# Fitting a nanobody to the strand face of an AraC family regulator

This site on an AraC family transcriptional regulator posed a mixed chemical problem. Its strands displayed leucines and a valine alongside acidic and basic side chains, so a nanobody had to cover a greasy surface without leaving nearby charges buried and unpaired.

Target sequence: MPSPHTLLLQQPGPRPAFYRVAEHLWGAGCNVDSDGDSRTADDDQWTELTLILRNSSQQRLDIEPLSLAPLVLLIRASQADLGQKAAQFIQSVAGGTLQAPIKDR

Starting nanobody: EVQLVESGGGLVKPGGSLRLSCAASGFTISDYDLFWFRQAPGKEREFVSAIDTGGDTMYADSVKGRFTISRDNAKNSLYLQMNSLRAEDTAVYYCVTPIVDPDRRQVYWGQGTLVTVSS

The two are predicted to dock like this:
Amino acid sequence: MPSPHTLLLQQPGPRPAFYRVAEHLWGAGCNVDSDGDSRTADDDQWTELTLILRNSSQQRLDIEPLSLAPLVLLIRASQADLGQKAAQFIQSVAGGTLQAPIKDR
Amino acid sequence: EVQLVESGGGLVKPGGSLRLSCAASGFTISDYDLFWFRQAPGKEREFVSAIDTGGDTMYADSVKGRFTISRDNAKNSLYLQMNSLRAEDTAVYYCVTPIVDPDRRQVYWGQGTLVTVSS
Repeated sequence: MPSPHTLLLQQPGPRPAFYRVAEHLWGAGCNVDSDGDSRTADDDQWTELTLILRNSSQQRLDIEPLSLAPLVLLIRASQADLGQKAAQFIQSVAGGTLQAPIKDR
Repeated sequence: EVQLVESGGGLVKPGGSLRLSCAASGFTISDYDLFWFRQAPGKEREFVSAIDTGGDTMYADSVKGRFTISRDNAKNSLYLQMNSLRAEDTAVYYCVTPIVDPDRRQVYWGQGTLVTVSS
């Protein structure tokens, strides 16, 4: 399997609810398996999130804390554009500094 | 037992260079993402650089073009080449890896190595 694509989001504020991330990636009504540490559907303090699109085991997003103080989220995805799309959406809601792989100029 | 041991820190003048090493034991570094973080006096820990399992690298904006992360899988070691050092690079530098298995995740930090950039 190809290696996961990794991004970091440093010091975000309150995160979007996990289902909004799924809808951003795959549209309203998408059929996903989810896991993580959200306590309620609207939890904005989660630090762990796994999303897997059903009927496509190749589309997967994993988010985990690399650090809690300060909060640094490790964002890994099966495809680079999936990870970038998720990270940019989360940043747009929560703020924080996004670090992505360096591309030559 | 997982261990990360940093070395190579020291006192250097602005504009100078240092190379940090992180010797890993208890796991195979090529299987995991590897990170450098630093903590300056009175500040929170901050991201410096990363190298993922595929060899892609990331850098904080403050160090881009000056620092280079690399690894040597044969020596099970991670490196940070630091060039054009500035006073604001003064910090304790830490080697970090998350190790993930099917049922749990652990984040390991080394004890750190001090870099002082001073005239």

All structures and outcomes here were computed, and none was tested at the bench. Numbering runs sequentially along each chain rather than following an antibody scheme. Each variant was built on the template, meaning the best design so far, and its substitutions were carried forward only if it ranked better.

## The charges beside the leucine patch

D33Y replaced a CDR1 aspartate that formed a salt bridge with target R76 and a hydrogen bond with target T6. The variant ranked far worse. No reliable binding geometry emerged, so the cause could only be inferred: tyrosine removed the charge pairing and may have been too bulky for the space.

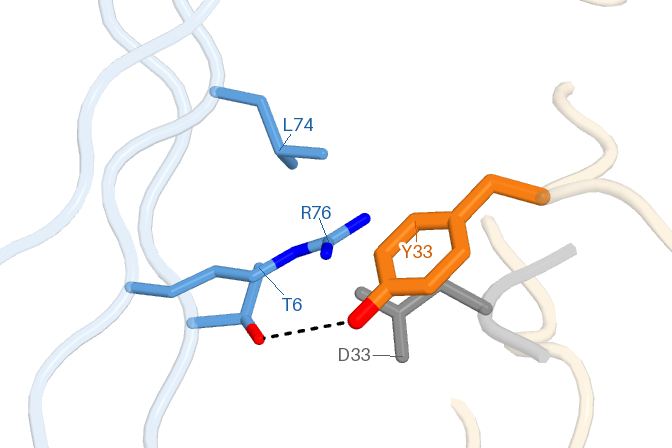
D33Y near target T6, L74 and R76, with the old side chain in gray, the new one in orange and target residues in blue. The close-ups each come from a single predicted structure, whose polar contacts are dashed; the text counts only contacts that most of the models share.

R105N and V107L came together in CDR3, where the arginine paired with target E64 and the valine rested on target L66. Predicted binding was much weaker. The nanobody could not be placed with confidence, and neither substitution could be blamed alone.

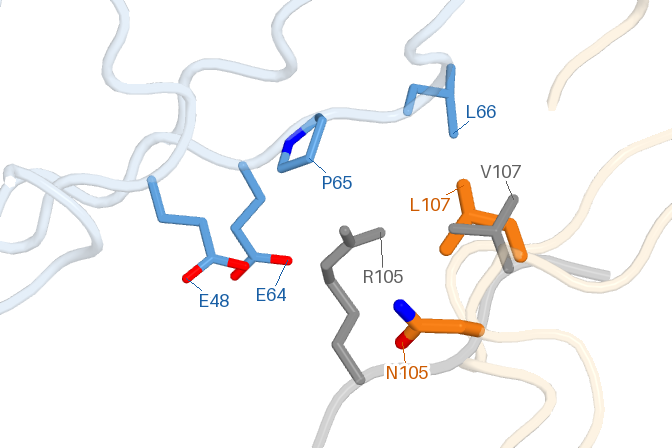
R105N and V107L laid onto the template's pose, near target E48, E64, P65 and L66.

## CDR2 and CDR3 around the rim

G54D added an acid at a CDR2 glycine that only grazed target S3. The ranking hardly moved. The aspartate found no steady partner, probably remaining in solvent.

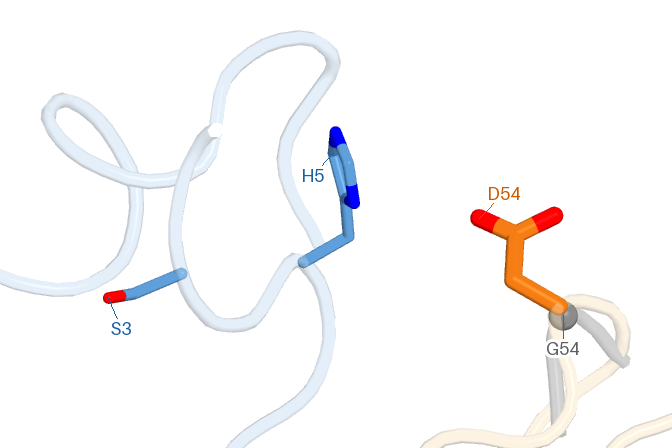
G54D beside target S3 and H5.

R105P changed the CDR3 arginine that had paired with target E64. This was expected neither to help nor to hurt. Proline merely brushed target E48 and E64, which suggested that the salt bridge was dispensable and that its loss alone did not explain the R105N and V107L result.

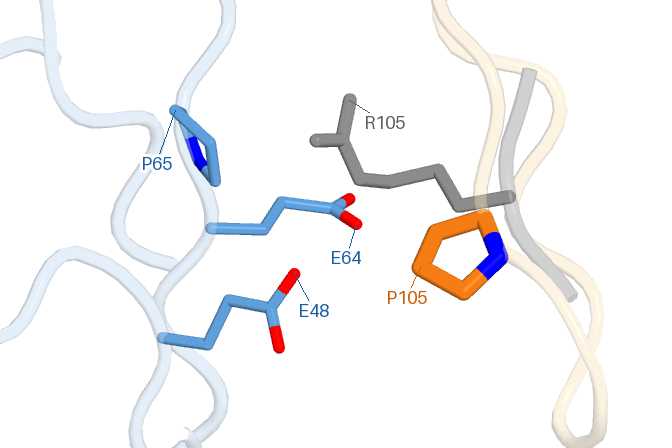
R105P near target E48, E64 and P65.

T57W enlarged a CDR2 residue whose backbone hydrogen-bonded to the backbone of target I102. The variant ranked about level with the template. Tryptophan kept that bond, and its ring added no steady contact.

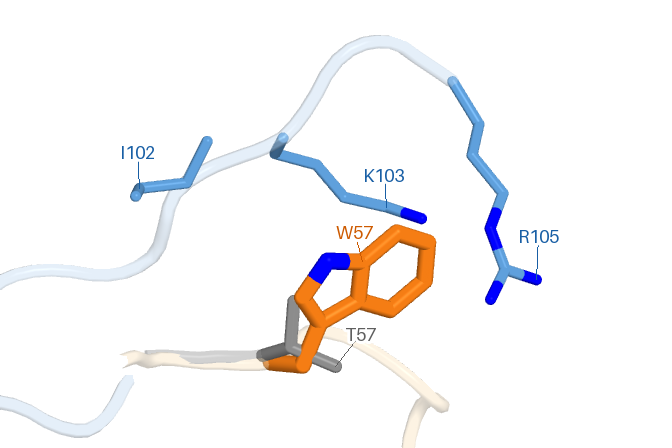
T57W with the target's I102, K103 and R105.

## The leucine patch and the target's C-terminal stretch

F35V was combined with R105N. The CDR1 phenylalanine had covered target L8, L66 and L74, while the arginine had paired with target E64. This variant was predicted to bind far more weakly, and it gave no trustworthy arrangement of the two chains. Lost hydrophobic coverage was a plausible cause, but R105N had now appeared in two poorly ranked pairs and could not be ruled out.

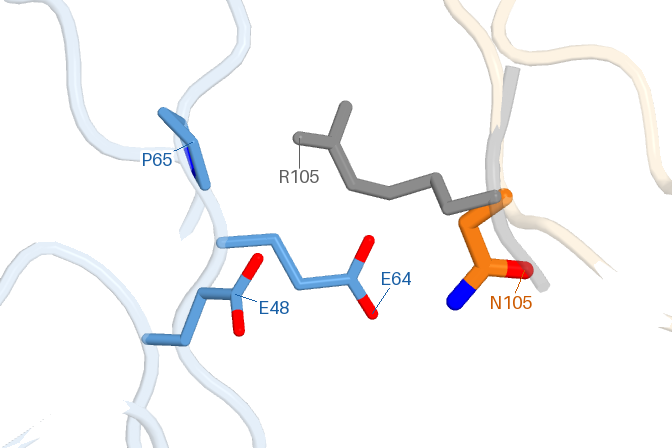
R105N laid onto the template's pose, near target E48, E64 and P65.

T57M put methionine in place of the threonine that shared a backbone hydrogen bond with target I102. It ranked better and became the template. That same bond was its only steady contact, so the contacts did not explain why methionine improved the ranking when tryptophan had not.

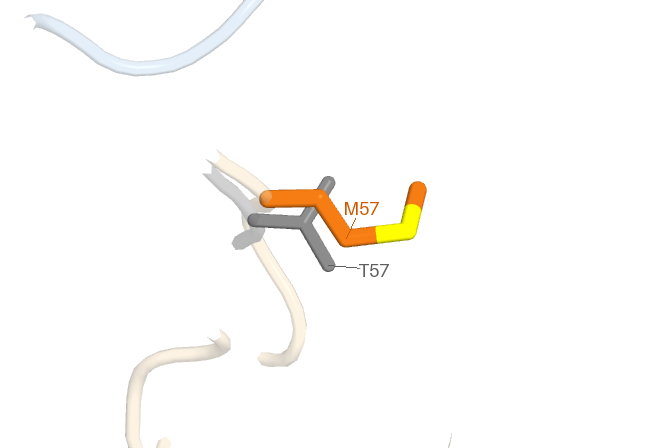
T57M, with no target residue close enough to be drawn.

M58T shortened the neighboring CDR2 methionine, which lay across target T6, Q99, A100 and P101. The substitution was expected to hurt. Threonine reached only Q99 and P101, suggesting that a long, flexible side chain was needed to span the target's N-terminal and C-terminal segments.

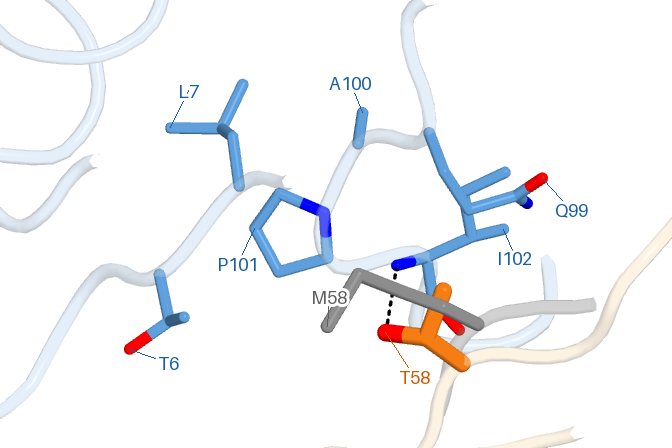
M58T among target T6, L7, Q99, A100, P101 and I102.

F35I exchanged the aromatic ring over target L8, L66 and L74 for a branched aliphatic group. Weaker binding was predicted. Isoleucine touched only L66, and binder F47 lost its backbone hydrogen bond to target Q10. Hydrophobicity apparently was not enough without the ring's breadth, a reading that also fitted the variant containing F35V.

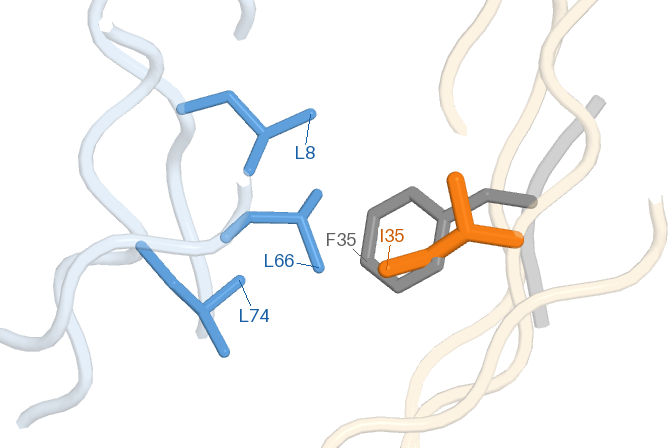
F35I against target L8, L66 and L74.

D52L replaced a CDR2 aspartate that made only glancing contact with target P4 and T6. The variant was predicted to bind more tightly, and D52L joined T57M in the template. Leucine settled against target T6 and P101, and binder M58 gained contact with target L7, although binder D33 lost its hydrogen bond to T6. A nonpolar group probably suited this spot better than a carboxylate, which is costly to shield from water without a partner.

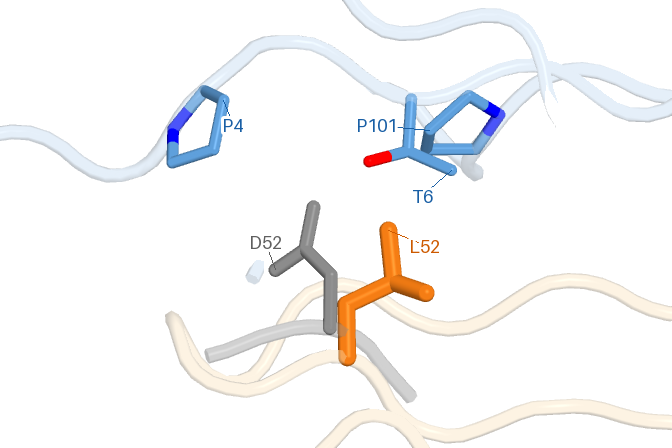
D52L near target P4, T6 and P101.

## CDR3 and CDR2 along the polar border

D56E in CDR2 was paired with P98S in CDR3. The aspartate had leaned on target P101, and the proline on target L66 and L74. Together they ranked better, and both were kept. Binder E56 stayed against P101, while S98 hydrogen-bonded to target E64. Elsewhere, binder V96 gained contact with target L66, and binder R105 lost a salt bridge to target E48. The new hydroxyl offered a plausible explanation, but neither substitution was tried alone.

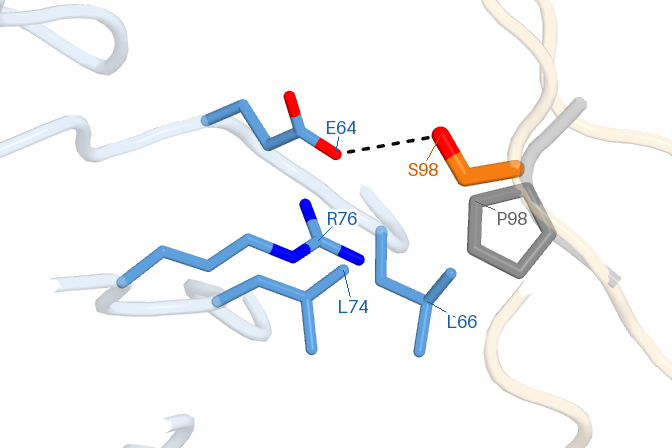
P98S among target E64, L66, L74 and R76.

I99P altered a CDR3 isoleucine that had no steady contact with the target. It was expected to help and entered the template. The backbone of P99 now hydrogen-bonded to target R76, as did binder S98. Binder M58 also reached target L8, and binder Y59 gained a backbone hydrogen bond to target Q99, while binder F47 lost its bond to target Q10. Because proline restricts the backbone, it may have held the loop in a shape that presented a carbonyl to the arginine.

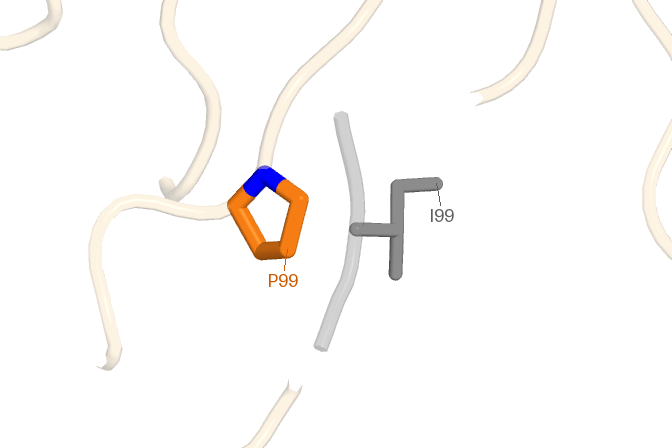
I99P, with no target residue near enough to be shown.

V100Q and P102N made two CDR3 positions more polar. The valine had touched target P4, and the proline target R60. The pair ranked worse. Glutamine kept the P4 contact, but asparagine only skimmed target R60 and D62. The backbone bond from binder Y59 to target Q99 disappeared, and that from binder F47 to target Q10 returned. A looser loop was one possible cause, though the two substitutions could not be separated.

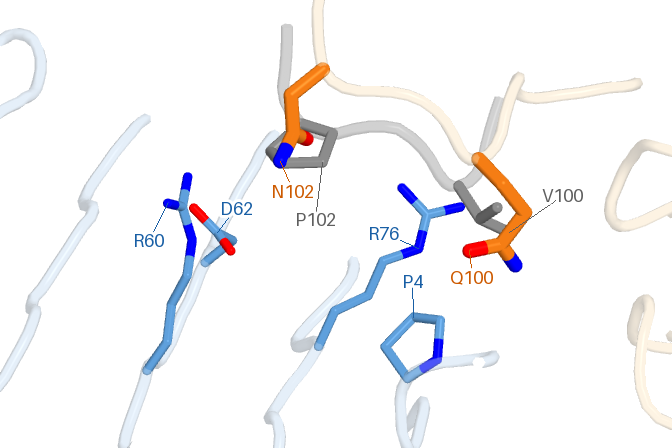
V100Q and P102N near target P4, R60, D62 and R76.

## The flanks of the footprint

G54D was tried again on the updated template, where the glycine still lay in faint contact with target S3. Predicted binding was essentially unchanged. Aspartate touched S3 just as lightly, and binder M58 lost contact with target L7. In both backgrounds, the acid seemed to have little to engage.

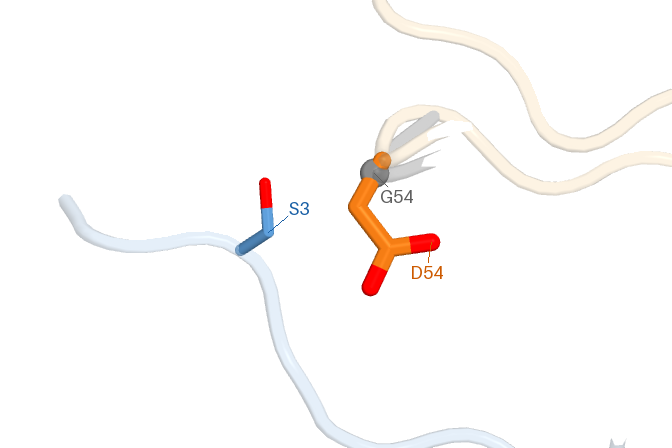
G54D beside target S3.

Y59R replaced a CDR2 tyrosine that rested against target I102 and made a backbone hydrogen bond to target Q99. It ranked about the same. Arginine preserved both interactions, perhaps because its aliphatic stem could stand in for the ring. Binder S98 gained a backbone bond to target R76, while binder F35 and M58 lost contact with target L8 and binder R105 lost its salt bridge to target E64.

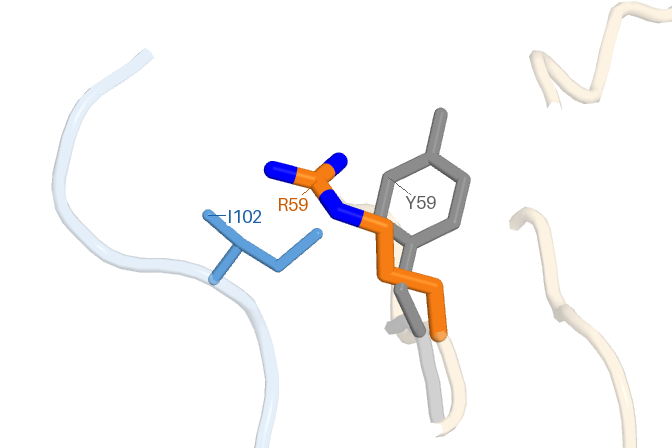
Y59R next to target I102.

R105Y removed an arginine that, in this template, formed salt bridges with target E48 and E64 and a hydrogen bond with target T50. No real change in binding was expected. Tyrosine lay against target E64 and P65 and hydrogen-bonded to the backbone of P65 and L66. Binder P102 shifted from target R60 to D62, binder S98 lost its bond to target E64, and binder M58 lost contact with target L8. As with R105P, the positive charge appeared to be optional.

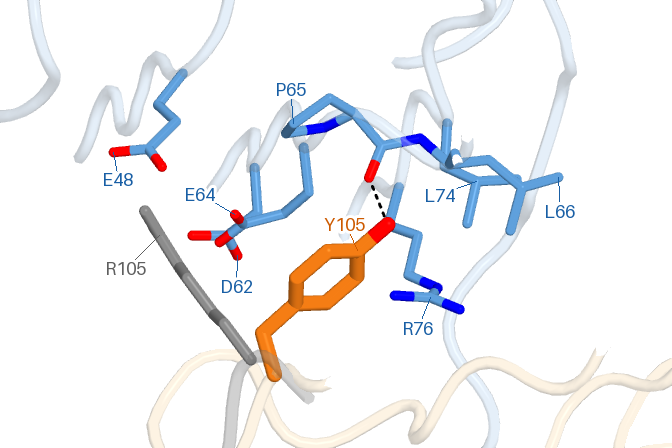
R105Y with target E48, D62, E64, P65, L66, L74 and R76.

## The interface as a whole

The best design carried D52L, D56E, T57M, P98S and I99P. It ranked far better than the starting nanobody, and its interface was predicted with confidence.

Final nanobody: EVQLVESGGGLVKPGGSLRLSCAASGFTISDYDLFWFRQAPGKEREFVSAILTGGEMMYADSVKGRFTISRDNAKNSLYLQMNSLRAEDTAVYYCVTSPVDPDRRQVYWGQGTLVTVSS

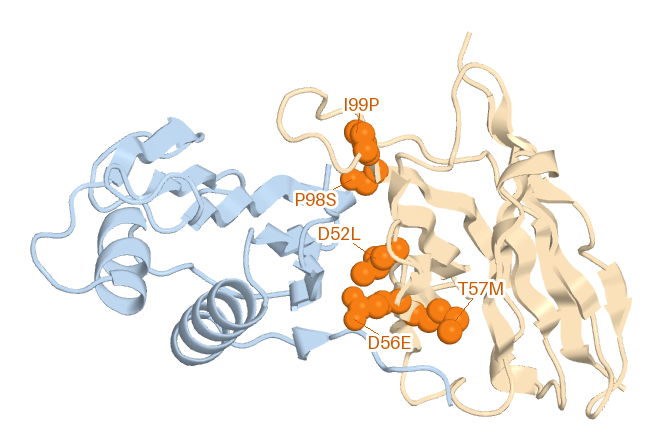
The whole final complex, with the target in pale blue, the binder in pale orange and side chains that differ from the start as orange spheres.

The predictions favored a broad hydrophobic center, with aromatic binder F35 over target L8, L66 and L74, flanked by binder F37, F47, V96 and V107. In CDR2 they favored nonpolar leucine at 52 and a long methionine at 58 to reach from target T6 to P101. Methionine was also preferred at 57, although only its backbone made steady contact.

Along the polar border, the favored binder offered target R76 an acid at 33 and the backbone of a proline at 99. Serine at 98 hydrogen-bonded to target E64 and R76, though its benefit was seen only together with D56E. Binder positions 54 and 59 tolerated the substitutions tried, and 105 accepted proline or tyrosine, all without gain.

The predictions argued against shrinking binder F35 or M58 and against putting a bulky aromatic in place of D33. They also disfavored V100Q with P102N, and R105N with either V107L or F35V.